Shaping a minibinder against a DNA binding protein

The surface covered by the binder was a stretch of beta strands and neighbouring loops on a DNA binding protein, where nonpolar side chains lay among arginines and lysines. Nothing here was measured: every structure and every effect on binding came from prediction.

Target sequence: MSKKVSQRFTFPVAKLIFPYIVTPDTEYGEVYQVTICIPTKEQADELVAKMESKDARLKGTIKYTERDGEFLFKVKQKKHVDWMQDGERKSAVMKPIVLTSDNKPYDGPNPWGGSTGEVGILIETQKGARGKGTITALRLRGVRLHEIVSGGDGEDDPLFGGGFTEEEDKPEDVFGEDFDDEDAPI

Starting binder: QALSEDEALAELERLAREYGGELNRIALDQFRVAQDLMKPGSSSVIEVEITKSDGSEVTFEIPIRKPQ

Backbone model:
């Protein structure tokens, strides 16, 4: 019997910070990620309700952080994933799709924070840290960029795009430690 | 000529069978995410990988459209 929720969702056009969408953040392994800044609590709560409405098992599990009057959704996807399928170990690279506003493949560097775009995610349940408990993950799957902020030479600048406090990535976002069919990326 | 979502999916499944394999689950997810993100009434070209029966991959470019 299926134990895993797996639902697509698309955020509205929003300000993005820490957008590691072309090349991953490497601090705790290779992780594509972006933080989506929603300007009001009403909009953030509406988004949470929409996401949770997709499956009863999601009720109360979708979280955001309030910071400096903004409502932040951090979405992540490990670059390298492993799972078991029919008794065989499988692996894949899970690079997100990045489009320009006119729906063409984006071939530039990570944009700077302050860029805007629509973020597509997969909502899924996963095992918590060290296989304990069940948590809901927001997997980064794609971005359509609207306005792009960049510094010119293509190198990321966390100071320009970041807030004053950096978020720390915790190992609890690691999945697939006990590889089985429920850990498949789709 | 640009294909609708359903036409593109049918074509990709046909190509996978032609190569004696199946549509890569990751490629199919990326196709669906791209469709979700595209602006209504627009067209794009999406690259999709099909895994052949020998485990190797081949890439196709599929022109697609999103209805209004």

The binder had 68 residues, so any higher number belongs to the target. Its second helix made most of the initial contacts, with Asp29 and Asp36 pairing with the target's Arg141 and Arg8, while its first strand reached the target's Asn103. Each variant was compared with the parent, the best design up to that point.

1. R25S/R32W/S44L replaced Arg25, which grazed the target's tail, Arg32, which lay against the like-charged target Arg8, and Ser44, which hydrogen-bonded to the Asn103 backbone. Predicted affinity decreased, and the parent stayed. Ser25 made no lasting contact, Trp32 rested on target Arg8, and Leu44 met Leu99 and Pro105. Removing a possible repulsion perhaps failed to pay for the lost hydrogen bond.

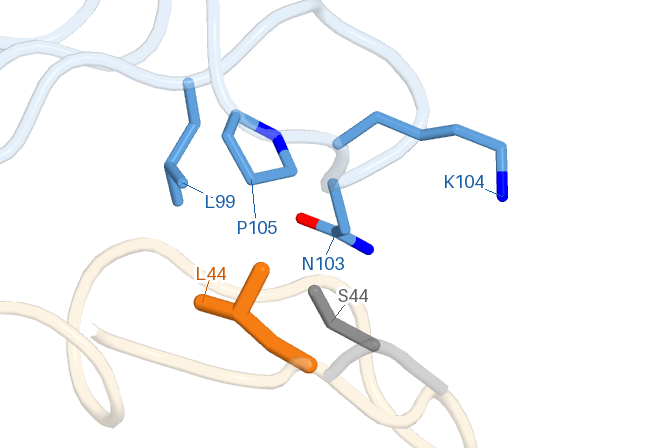
S44L is shown with the old side chain in gray, the new one in orange, and target Leu99, Asn103, Lys104 and Pro105 in blue. In every panel, a dashed line is a polar contact in that particular model; the text follows the consensus of the predictions, so the two can differ.

2. K39P/S53D/E61R changed two residues without steady contacts, plus loop residue Lys39, which leaned on target Arg144 and bonded through its backbone to Asn103. Computed binding was about level, and the swaps were dropped. Pro39 still touched Arg144, but that hydrogen bond and the contact of binder Met38 with Asn103 disappeared, suggesting that neither was essential.

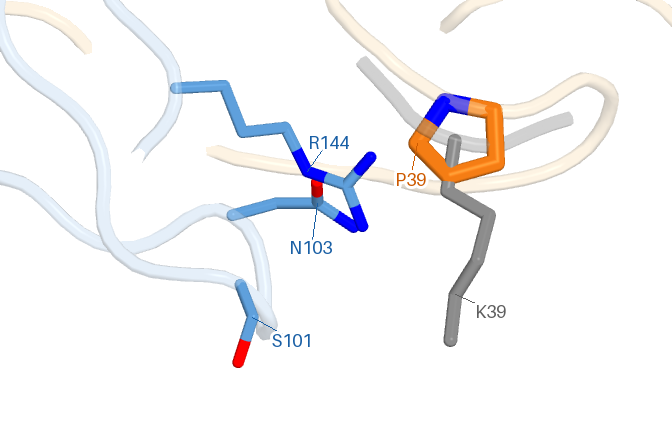
K39P is shown beside target Ser101, Asn103 and Arg144.

3. Q30K/L37F/K39S altered Lys39 and two helix residues: Gln30, which bonded to the target's Lys95 backbone and touched Ile97, and Leu37, which covered Glu118 and Gly142 through Arg144. Predicted affinity hardly moved, so the parent remained. Lys30 kept the hydrogen bond, Phe37 spread onto target Thr10, Val119 and Gly120, and Ser39 lost contact. Gains and losses may have cancelled.

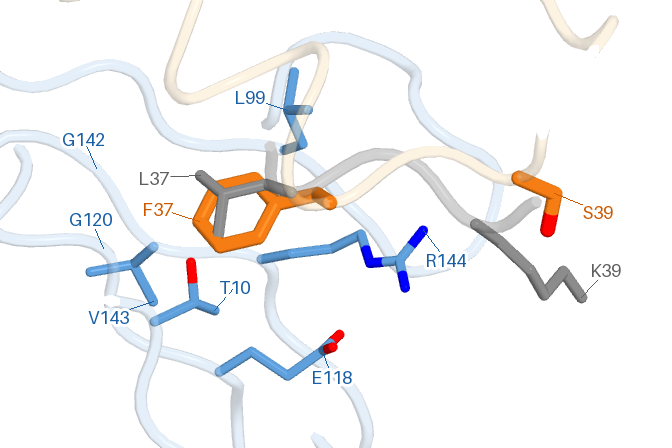
L37F and K39S appear with target Thr10, Glu118, Gly120 and Arg144.

4. R25F/D29Y/A34Y put aromatic rings along the second helix, where Asp29 had paired with target Arg141 and Arg25 and Ala34 had made only glancing contacts. This was a poorer predicted binder. Phe25 reached Trp83 and Met94, Tyr29 lay against Arg141, and Tyr34 covered Ile97 and Leu99. But the binder shifted, losing the salt bridge and the contacts of its Gln30, which probably outweighed the added packing.

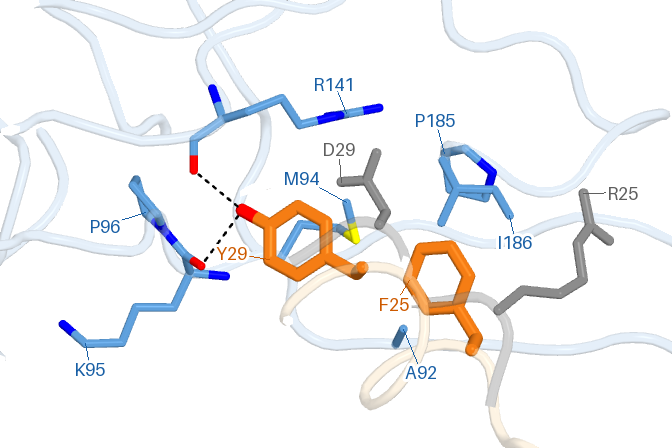
R25F and D29Y appear with target Ala92, Met94, Lys95, Arg141 and Ile186.

5. I26V/D29E/S44Q shortened helix residue Ile26, which sat on target Met94 and Pro185, and lengthened Asp29 and Ser44, the partners of Arg141 and Asn103. Computed binding went down sharply. Val26 still reached Met94, but Glu29 lay against target Arg8 and Leu122 without a salt bridge, and Gln44 touched Pro105 without a hydrogen bond. Losing both polar links may explain why such mild chemistry cost so much.

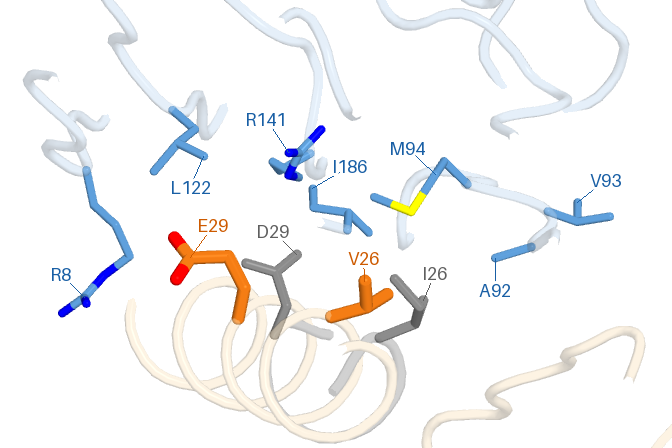
I26V and D29E are shown with target Arg8, Met94, Leu122 and Arg141.

6. A2E/L23P/K39L changed Ala2 and Leu23, neither in steady contact, and Lys39, which touched target Asn103 and Arg144. Predicted affinity was essentially unchanged, and the parent was retained. Glu2 and Pro23 stayed clear of the target, while Leu39 reproduced the lysine's contacts. Position 39 apparently had no need of a positive charge.

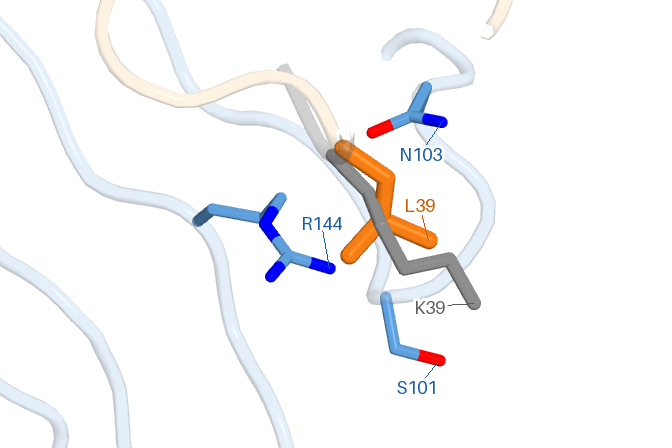
K39L is shown beside target Ser101, Asn103 and Arg144.

7. I26M/D29E/L37I changed the helix residues facing the target's Met94, Arg141 and Gly142, respectively. The swaps were predicted to destabilize the complex. Met26 extended to Trp83 and Ala92, Glu29 kept the salt bridge this time, and Ile37 exchanged Glu118 for Leu99. These contacts offered no clear explanation, though preserving the charge pair was evidently not enough.

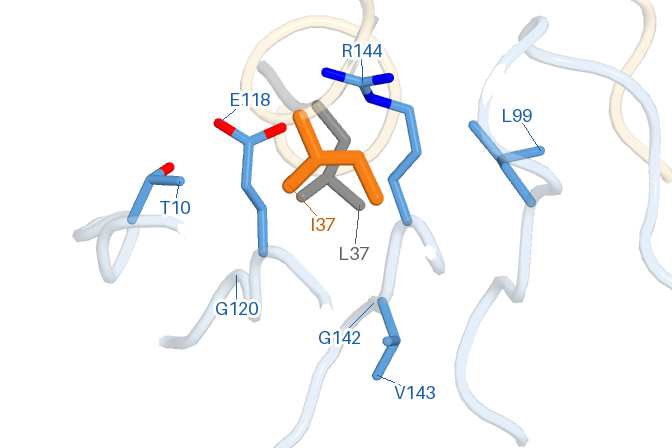
L37I appears with target Leu99, Glu118, Gly142, Val143 and Arg144.

8. D29K/Q30I/S42Q reversed the charge facing target Arg141, replaced the glutamine bonded to Lys95, and lengthened strand residue Ser42, a hydrogen-bond partner of Asn103. Computed binding went down. In a shifted pose, Lys29 found target Ser6 and Glu124, Ile30 scarcely made contact, and Gln42 held on to Asn103. An isoleucine side chain cannot hydrogen-bond, and the lysine's new partners probably did not make up for the lost ones.

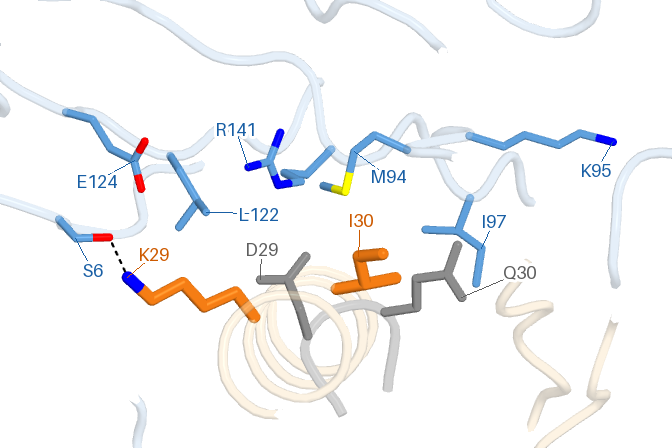
D29K and Q30I are shown with target Ser6, Lys95, Glu124 and Arg141.

9. D29M/L37Y/S42N removed the acid paired with target Arg141, enlarged the leucine over Gly142, and replaced the serine bonded to Asn103. The result was a far poorer predicted binder. It could not be placed reliably on the target, so there were no trustworthy contacts to explain the loss.

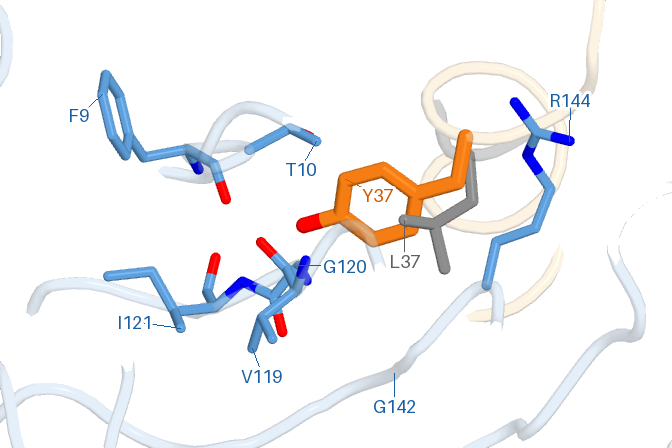
L37Y, with the variant laid onto the parent's pose, is shown near target Thr10, Gly120, Gly142 and Arg144.

10. Q30E/S43G/V45L changed Gln30, bonded to the target's Lys95 backbone, and two strand residues that brushed the loop from Asn103 to Pro105. Together they were predicted to diminish binding. All three new residues made only faint contact. Glutamate has nearly the shape of glutamine but cannot donate a hydrogen bond to a backbone carbonyl, a plausible source of the loss.

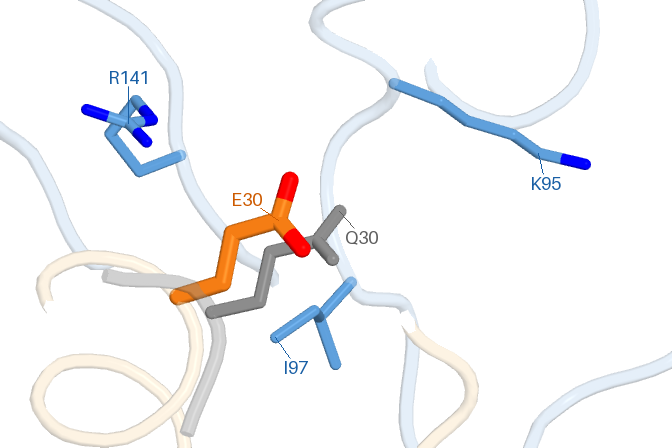
Q30E appears with target Lys95, Ile97 and Arg141.

11. L23P/K39P/E47R replaced Leu23 and strand residue Glu47, neither in steady contact, and Lys39 beside target Asn103 and Arg144. Predicted affinity increased, and this variant became the parent. Arg47 lay across Pro105 and formed a salt bridge with Asp107, while Pro39 touched Arg144 and Pro23 remained free. Each proline had already appeared in a neutral variant, which pointed toward the new charge pair without isolating it.

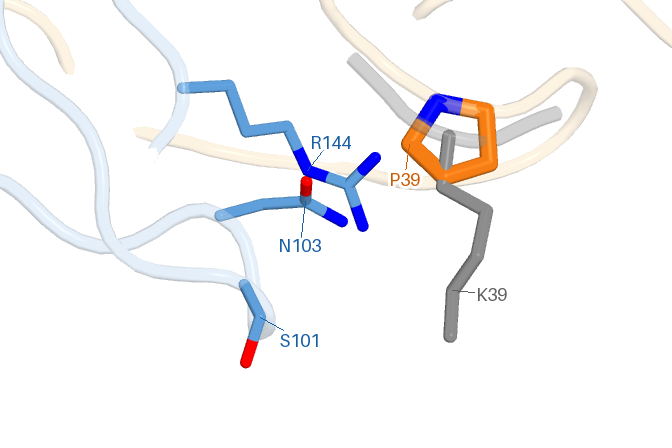
K39P is shown with target Ser101, Asn103 and Arg144.

12. N24M/S44G/S53D changed Asn24 in the helix and Ser53 in a loop, both without lasting contacts, and Ser44, which bonded to and rested on target Asn103. Computed binding went up, and all three were carried forward. Met24 stayed free, Gly44 only grazed Asn103, and Asp53 met Ser91. The binder shifted, bringing its Glu22 to Val81, its Pro23 to Trp83 and its Arg25 to Glu124, while its Asp29 lost the Arg141 salt bridge. The gain may have come from this new seating as a whole.

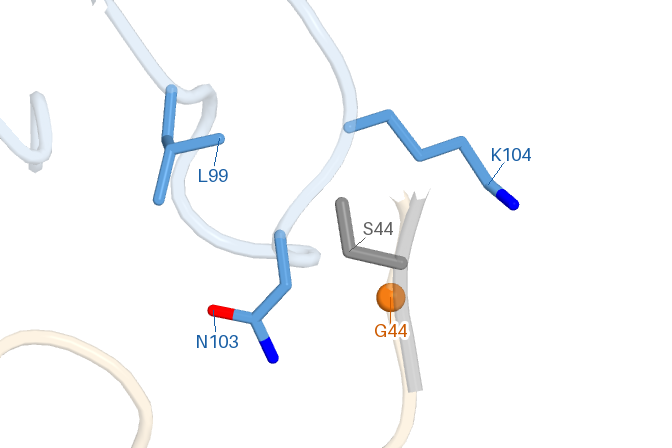
S44G appears beside target Leu99, Asn103 and Lys104.

13. L37Y/V45Y/K52Y put tyrosines in place of Leu37 over target Gly142, Val45 against Asn103 and Pro105, and Lys52, a strand residue that skimmed Ser91. Predicted affinity stayed about the same, as did the parent. Tyr37 spread to target Thr10 and bonded to the Val143 backbone, Tyr45 added Lys104, and Tyr52 covered Trp83 and Ala92. Losses elsewhere, including a hydrogen bond from binder Gln30 to Gln77, may have offset these gains.

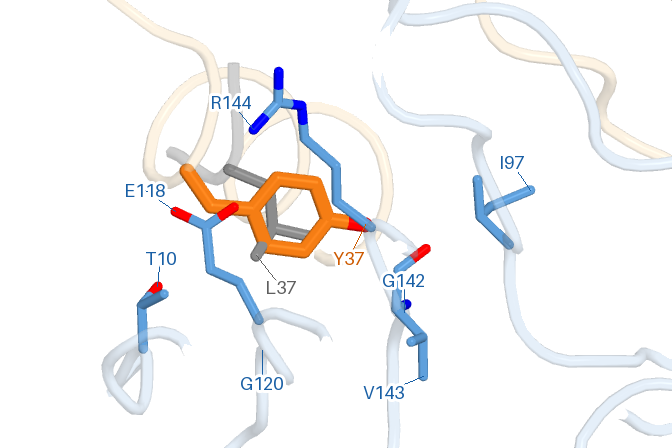
L37Y is shown with target Thr10, Glu118, Gly120, Val143 and Arg144.

14. E13R/K52F/V58H changed Lys52, still just reaching target Ser91, along with Glu13 in the first helix and Val58 in the second strand, both off the interface. The swaps were predicted to stabilize the complex, giving a new parent. Phe52 settled on Trp83 and Ala92, and the backbone of binder Tyr19 bonded to Trp83, while Arg13 and His58 made no steady contact. Aromatic packing was a plausible contributor, but Tyr52 had touched the same residues with no net gain, so the accompanying swaps may have mattered in either variant.

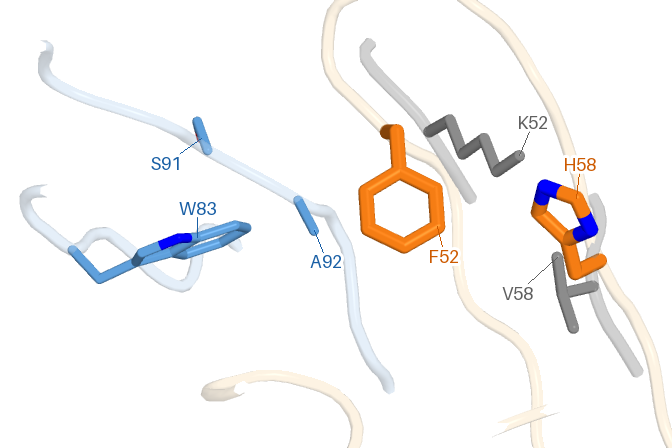
K52F and V58H appear with target Trp83, Ser91 and Ala92.

15. R17E/G44S/E49T replaced Arg17, which had no steady contact, Gly44, which grazed target Asn103, and strand residue Glu49, which formed a salt bridge with Lys95. Predicted affinity decreased. Ser44 regained its hydrogen bond, but the binder's Met38 and Ser43 let go of Asn103, and Thr49 hardly reached the target. The missing charge pair and the disturbed loop contacts were both possible causes.

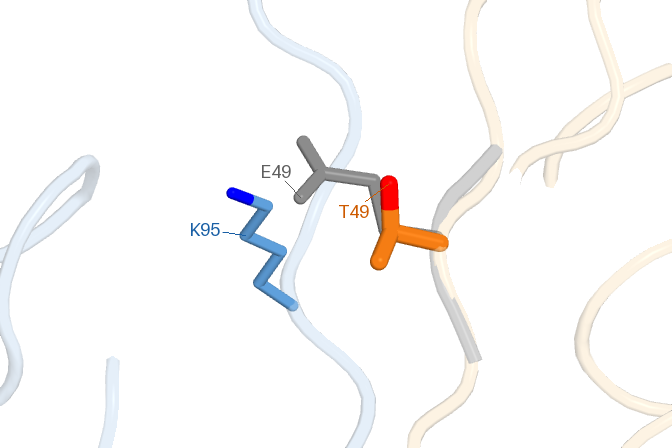
E49T is shown beside target Lys95.

16. A27Y/Q30V/V48A changed Ala27 and Val48, in light contact with target Met94 and Ile97, and Gln30, bonded to the Lys95 backbone. Computed binding went down. Tyr27 found no steady partner, Ala48 still brushed Ile97, and Val30 touched Ile97 without the hydrogen bond. That lost bond again seemed a likely cause, although the binder's Pro23 and Ile46 also lost packing.

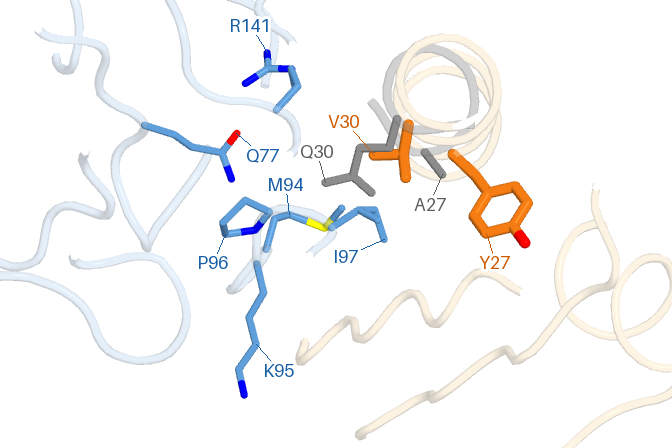
Q30V and A27Y appear with target Gln77, Met94, Lys95 and Ile97.

The best design overall was variant 14, carrying E13R/L23P/N24M/K39P/S44G/E47R/K52F/S53D/V58H. It was a far better predicted binder than the starting design, and its interface was modelled with confidence.

Final binder: QALSEDEALAELRRLAREYGGEPMRIALDQFRVAQDLMPPGSSGVIRVEITFDDGSEHTFEIPIRKPQ

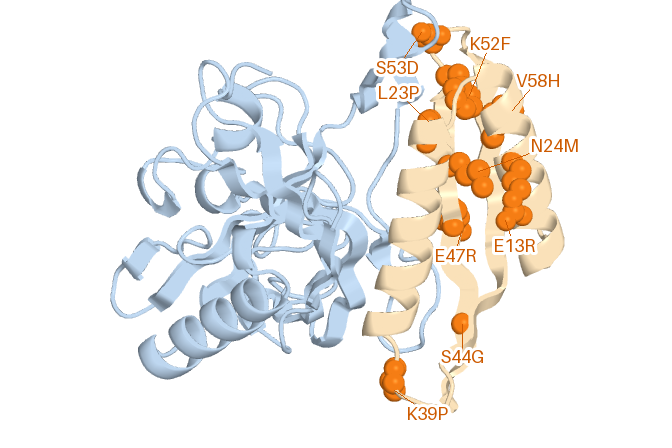
The final complex is shown with the target in pale blue, the binder in pale orange, and side chains that differ from the start as orange spheres.

So what did this target want? Along the binder's second helix, the predictions favored nonpolar side chains: Pro23 and Ile26 over target Met94, Val33 against Gly120 and Arg141, and Leu37 over Gly142. Binder Asp36 supplied an acid for target Arg8. Position 30 appeared to need a hydrogen-bond donor for the Lys95 backbone, since lysine was tolerated while every variant with isoleucine, glutamate or valine there was a poorer predicted binder.

Along the binder's first strand and the following loop, the predictions favored backbone hydrogen bonds to target Asn103, Val93 and Ser91. Side chains completed the fit, with Arg47 opposite Asp107, Glu49 opposite Lys95, and the ring of Phe52 on Trp83 and Ala92. Loop position 39 was forgiving.

The predictions argued against large side chains at binder position 44 and against replacing Asp29, even though its salt bridge was absent from the final design. Aromatic rings at position 37 could add contacts but brought no net predicted gain. Because the swaps always came in threes, each of these preferences remained an inference from combinations.